Designing a minibinder against HypC

The target is the bacterial hydrogenase assembly protein HypC: MCLAVPMKVIEINGSLGMGEVGGVKREINLMLLSDIKIGEYVIVHAGSAIQKLDEAEAEKTLSLLREMVEKTNYFPSELLCMNYQ

The starting design is a 94-residue minibinder: SERERRRRRSLIRRLYSRLKYLSPELGERFIRRIRRARSYREAYNVVLSIGREFIDEVADGRYRGYSHEDISEVLADFLDLATILLIIEKRANQ

The binder's helix 3 lies along the target's helical stretch from K60 to K71. Its helix 4 runs from the target's loop residue Y74, past L3 and A4, to the strand residues I43 and Q51. All structures and binding effects here are computed, and none has been measured. Each variant is compared with the parent, the best design so far, and mutations always refer to the binder.

Do L48V, L75V and L86Q improve recognition of the target?

Prediction: No, recognition worsens. The shorter valines lose reach: V48 in helix 3 leaves target K60 and only grazes L64, while V75 in helix 4 keeps target M68 but loses Y74. Q86 adds hydrogen bonds to target E57 and T61, which apparently do not make up for the lost packing.

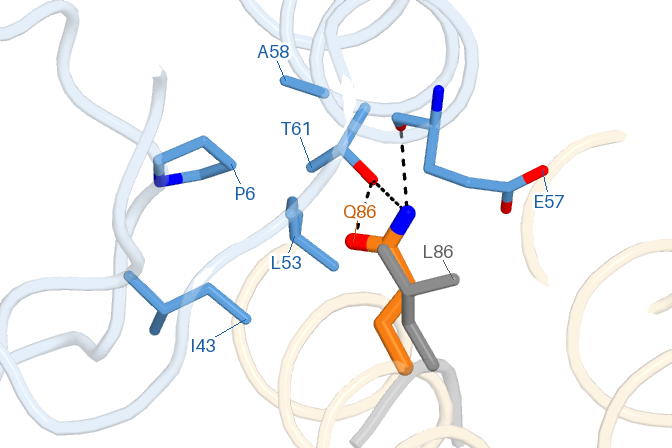
L86Q near target L53, E57 and T61, with the old side chain gray, the new one orange and target residues blue. Here and below, any dashes link polar atoms that lie close in one sampled model; the description keeps to bonds found in a majority of the models.

Would R52E, I55V and L75M tend to improve or spoil binding?

Prediction: They seem to do neither. In helix 3, E52 replaces a salt bridge to target E67 with like charges side by side, and V55 trades target L64 for E67. M75 keeps target M68 and Y74 and adds T72. Gains and losses may cancel, and the parent stays.

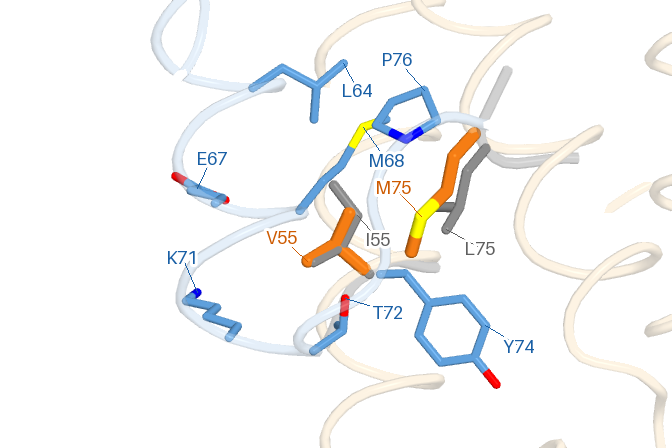
I55V and L75M with target L64, E67, M68, K71, T72 and Y74.

Should a variant with R52A, V58M and S72G bind worse than the parent?

Prediction: Yes, far worse. Alanine cannot keep the salt bridge to target E67, and G72 in helix 4 nearly loses target Y74. M58 meets target T72 just as valine did. The previous variant lost that salt bridge without a net penalty, so suspicion also falls on glycine, which tends to destabilize helices.

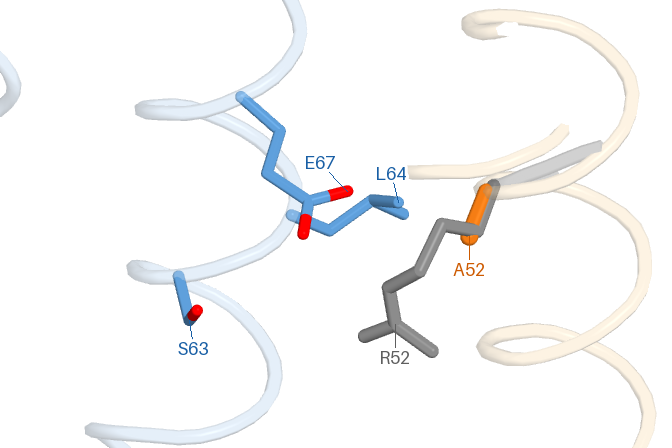
R52A beside target S63, L64 and E67.

Is there any binding penalty from V58L, I71Q and K90R?

Prediction: Yes, a penalty. L58 still meets target T72, and R90, late in helix 4, keeps the salt bridge to target E57 but leaves Q51. Polar Q71 gives up isoleucine's contact with target Y74, as does the binder's nearby H68. Uncovering that ring is a plausible cost.

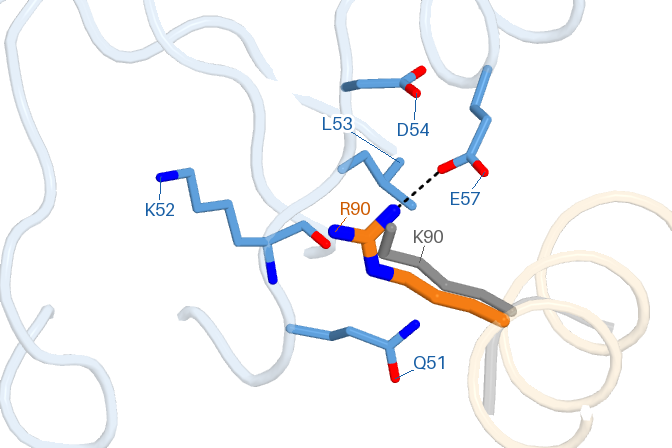
K90R with target Q51, L53 and E57.

If we make H68F, do we lose affinity?

Prediction: Yes, it falls sharply. H68 in helix 4 rests against target Y74, but with phenylalanine the binder cannot be placed reliably. This position may need a polar group, though there are no dependable contacts to explain the result.

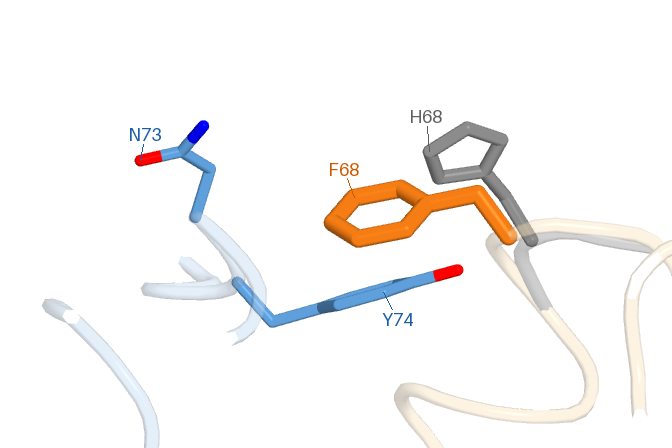
H68F laid onto the earlier design's pose, beside target N73 and Y74.

Does D80V raise binding?

Prediction: It lowers it. Both side chains, midway along helix 4, touch target L3, so a hydrophobic one might seem the natural fit. Farther away, binder K90 loses target Q51 and binder R91 loses its hydrogen bond to the backbone of target I50. The local contacts do not explain the drop.

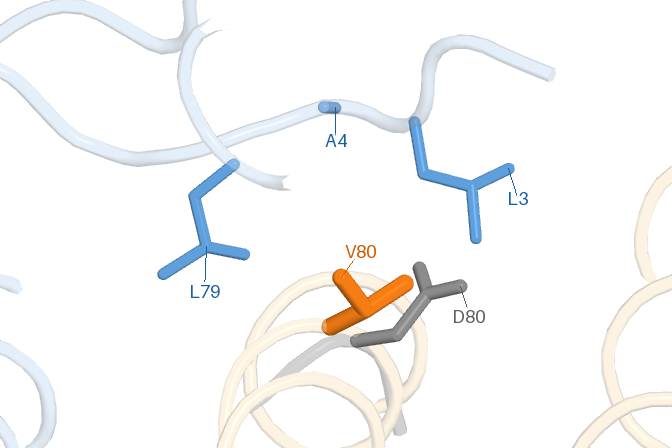
D80V near target L3, A4 and L79.

Do I55V, H68R and A76K improve recognition?

Prediction: Yes, recognition improves. R68 keeps histidine's contact with target Y74, adds hydrogen bonds to N73 and Y74, and forms a salt bridge with E78. Where A76 only brushed the target, K76 lies against its E78 and L79. V55 again trades target L64 for E67. Long, positive side chains plausibly suit the region around acidic E78, although no mutation is isolated. All three carry forward into the new parent.

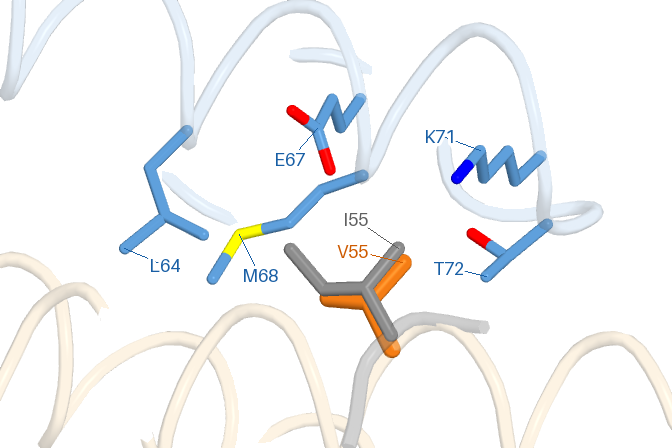
I55V among target L64, E67, M68 and K71.

Would S72L tend to improve or spoil binding?

Prediction: It tends to improve it. Serine touched only target Y74, whereas leucine also reaches E78 and L79. It probably fills a gap between them and buries hydrophobic surface, and it suits a helix well. S72L joins the parent.

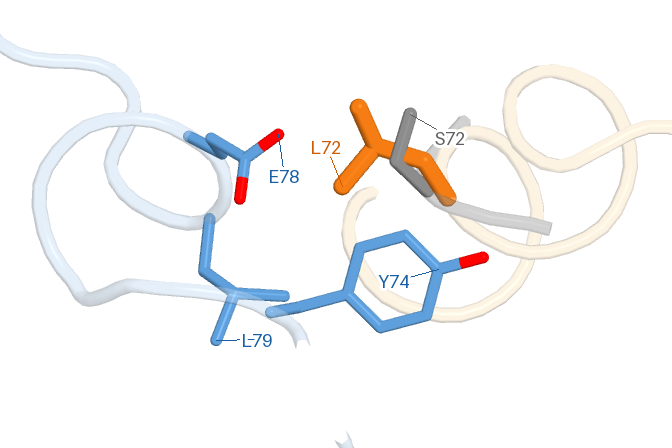
S72L with target Y74, E78 and L79.

Should T83I bind worse than this parent?

Prediction: Yes, worse. Threonine in helix 4 touches target I43, and isoleucine adds A4 and P6. Yet binder R7, L79 and I87 lose their contacts with target M1, V5 and L3, respectively. The larger side chain may displace the target's N-terminal segment, so extra local contact need not mean a better fit.

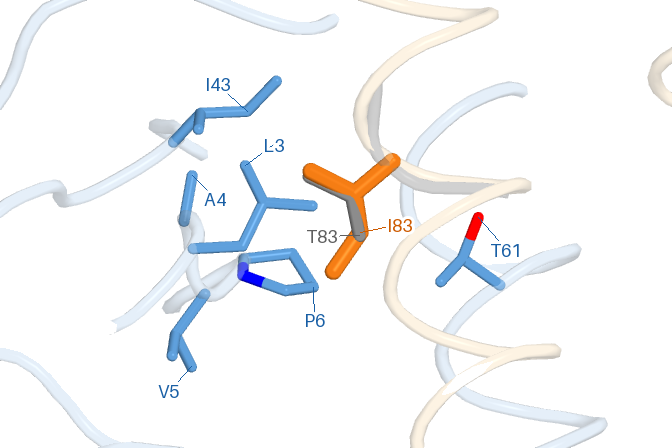
T83I near target A4, V5, P6 and I43.

Is there any penalty from R68H, K76S and L79M?

Prediction: Yes, a large one. H68 offers target E78 a hydrogen bond in place of the salt bridge and loses N73. S76 scarcely reaches target L79. Binder M79, in helix 4, keeps target L64, L65 and M68 but loses V5 and L79. Both the charged edge and the hydrophobic centre seem to suffer.

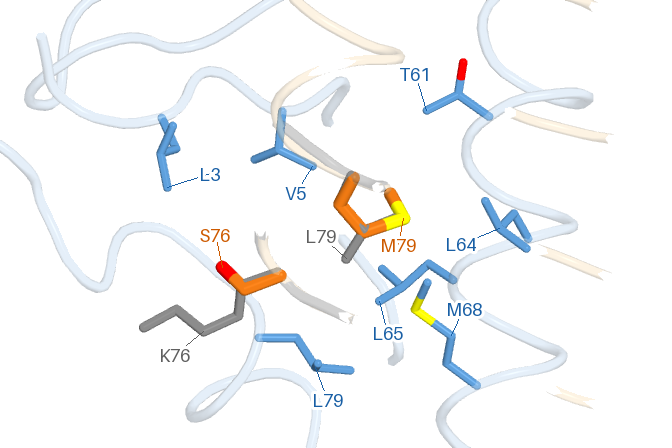
L79M and K76S with target V5, L64, L65, M68 and L79.

If we make L48R, do we lose affinity?

Prediction: Yes, affinity falls. Leucine lies against target K60 and L64. Arginine instead hydrogen-bonds to the K60 backbone and S63, and binder Y44 loses its bond to the side chain of target T61. As with valine earlier, losing cover over L64 may be the cost.

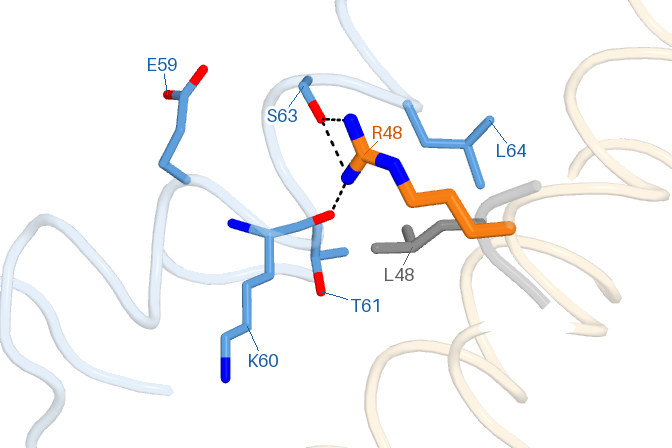
L48R beside target K60, S63 and L64.

Do G51Y, R52Y and L72F raise binding?

Prediction: They lower it greatly. The binder adopts a different pose. Position 51 in helix 3 moves from near target L64 toward A4, Y52 leaves target E67 for Q51, and F72 keeps target Y74 but swaps E78 and L79 for M1 and L3. The original arrangement may have no room for these rings together.

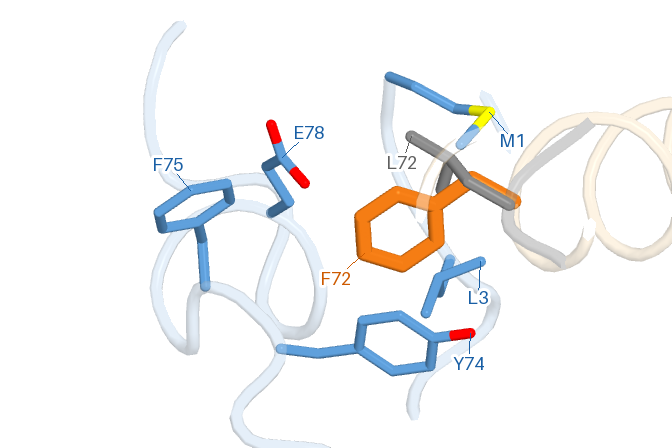
L72F with the old binder laid onto the new pose, near target M1, L3 and Y74.

Do G51A, R68H and T83I improve recognition?

Prediction: No, recognition worsens. A51 meets target L64 more fully than glycine did, but H68 again gives up the salt bridge to target E78. I83 again adds target A4 and P6 while contacts with M1 and V5 disappear. T83I was unfavorable alone, so any benefit from alanine could be hidden.

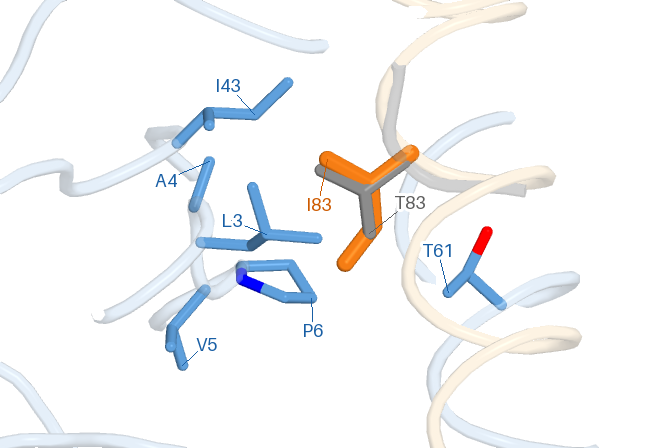
T83I with target A4, V5, P6 and I43.

Would R68Y, L72F and R91Q tend to improve or spoil binding?

Prediction: They tend to spoil it severely. Y68 touches target Y74 but has none of arginine's polar bonds, and F72 trades target E78 for P76. Q91 loses the hydrogen bonds to target I50 and Q51. Helix 4 thus gives up polar anchors at both ends, a likely reason for the large drop.

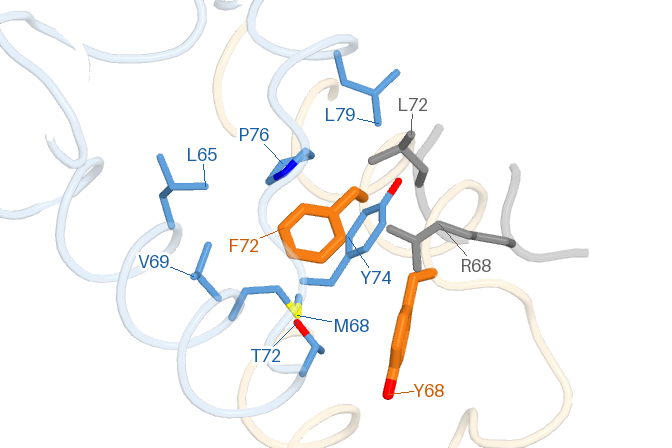
L72F and R68Y near target T72, Y74, P76 and L79.

Should a variant with R52M, D56S and L86F bind worse than the parent?

Prediction: Yes, far worse. M52 adds target S63 and L64 to arginine's contact with E67, while S56 in helix 3 loses the salt bridge to target K71. F86 presses against target I43, L53 and E57, where leucine made only light contact. Its bulk may shift helix 4, since binder L72 loses target L79 and binder L79 loses target V5.

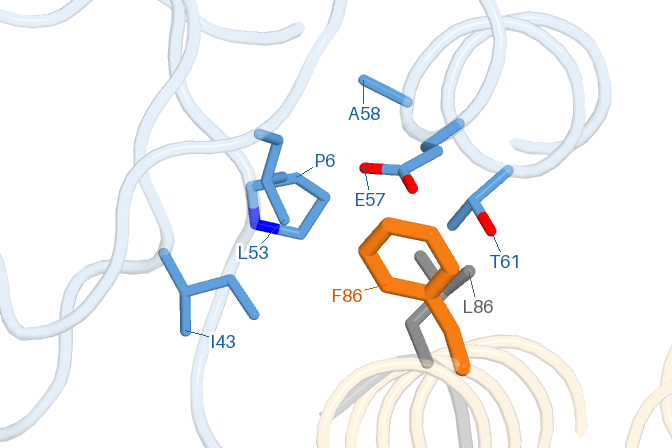
L86F among target I43, L53 and E57.

Is there any penalty from D56N?

Prediction: None, and no bonus either. Asparagine replaces the salt bridge to target K71 with a hydrogen bond and removes a like-charge approach to target E67. These effects may balance, suggesting that a neutral polar partner is enough here. The parent keeps D56.

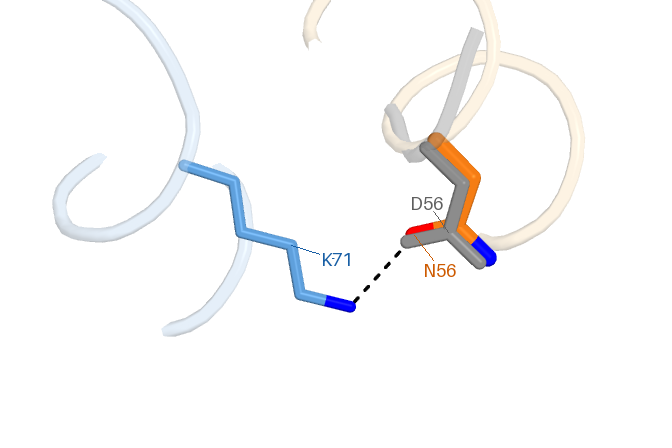
D56N beside target K71.

If we make Y44F, I71V and L72F, do we lose affinity?

Prediction: Yes, a great deal. F44 in helix 3 still touches target K60, but without a hydroxyl it loses the hydrogen bonds to T61. V71 keeps target Y74, and F72 loses target E78. Every variant containing F72 has fared far worse, though always with other mutations that could share the blame.

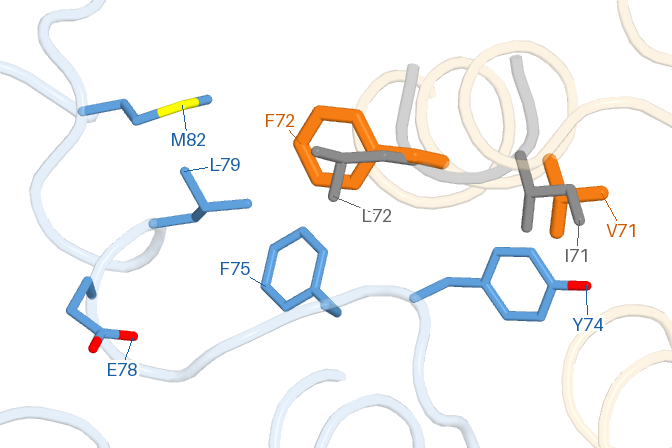
L72F and I71V with target Y74, E78 and L79.

Does L72D raise binding?

Prediction: It lowers it. Aspartate keeps only target Y74, losing E78 and L79, and binder R68 loses its hydrogen bonds to target N73 and Y74. A short acidic side chain probably suits neither the hydrophobic gap nor the charge of nearby E78.

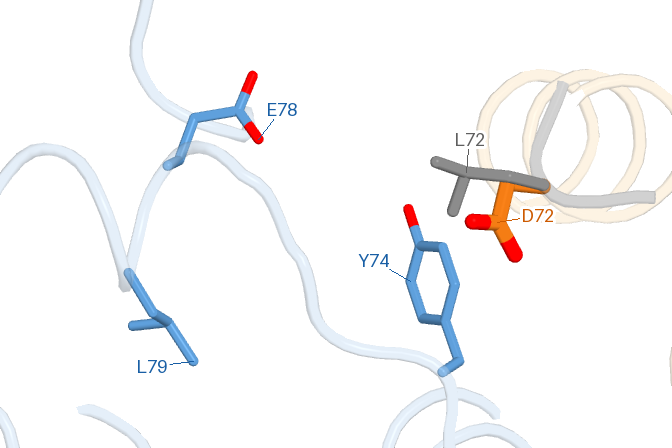
L72D near target Y74, E78 and L79.

Do R68Y, I71V and K90N improve recognition?

Prediction: No, recognition worsens. Y68 hydrogen-bonds to target Y74 and E78 but cannot form a salt bridge, and V71 still touches Y74. N90 trades the salt bridge to target E57 for a hydrogen bond to the K52 backbone and contact with L53. Neutral bonds seem not to replace these charge pairs.

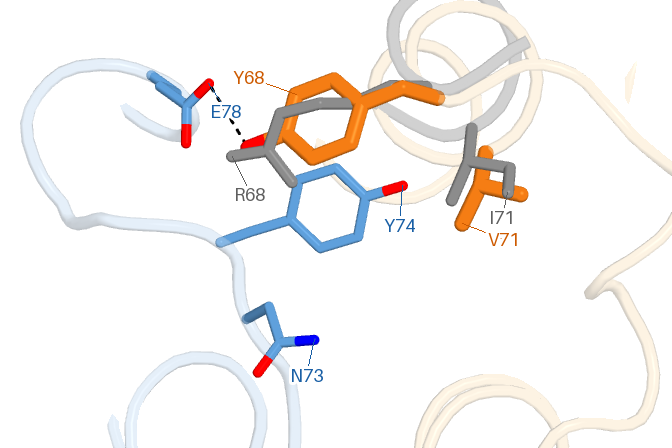
R68Y and I71V with target N73, Y74 and E78.

The best design overall carries I55V, H68R, S72L and A76K. It has a confidently modelled interface and is predicted to bind better than the start: SERERRRRRSLIRRLYSRLKYLSPELGERFIRRIRRARSYREAYNVVLSIGREFVDEVADGRYRGYSREDILEVLKDFLDLATILLIIEKRANQ

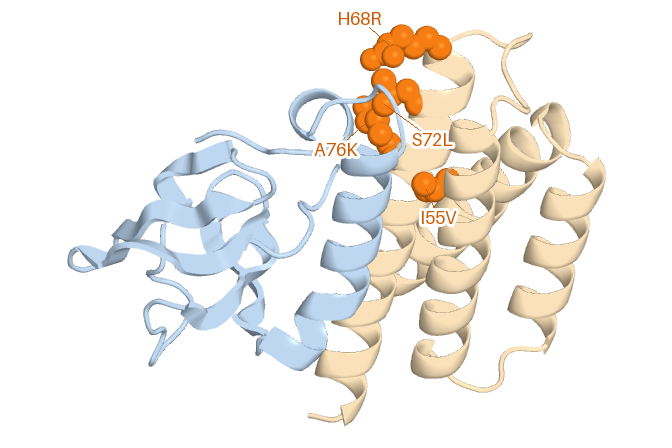
The final complex, with the target pale blue, the binder pale orange and side chains that differ from the start as orange spheres.

What does this target want from a binder? Around its Y74, E78 and L79, the predictions favor leucine at binder position 72, the one gain traced to a single mutation. They also favor arginine at 68 and lysine at 76, which arrived together with V55. Along the interface, they favor keeping hydrophobic L48, I71, L75 and L79, with a modest threonine at 83 and aspartate at 80. Binder Y44, K90 and R91 supply polar links to target T61, E57 and Q51, though their value is tested only in combinations. Position 56 accepts aspartate or asparagine.

The predictions argue against phenylalanine at 68, aspartate at 72, arginine at 48, valine at 80 and isoleucine at 83. Less directly, they discourage glycine at 72 and large rings at 51, 52, 72 and 86. They favor added contact that leaves the neighboring interactions in place.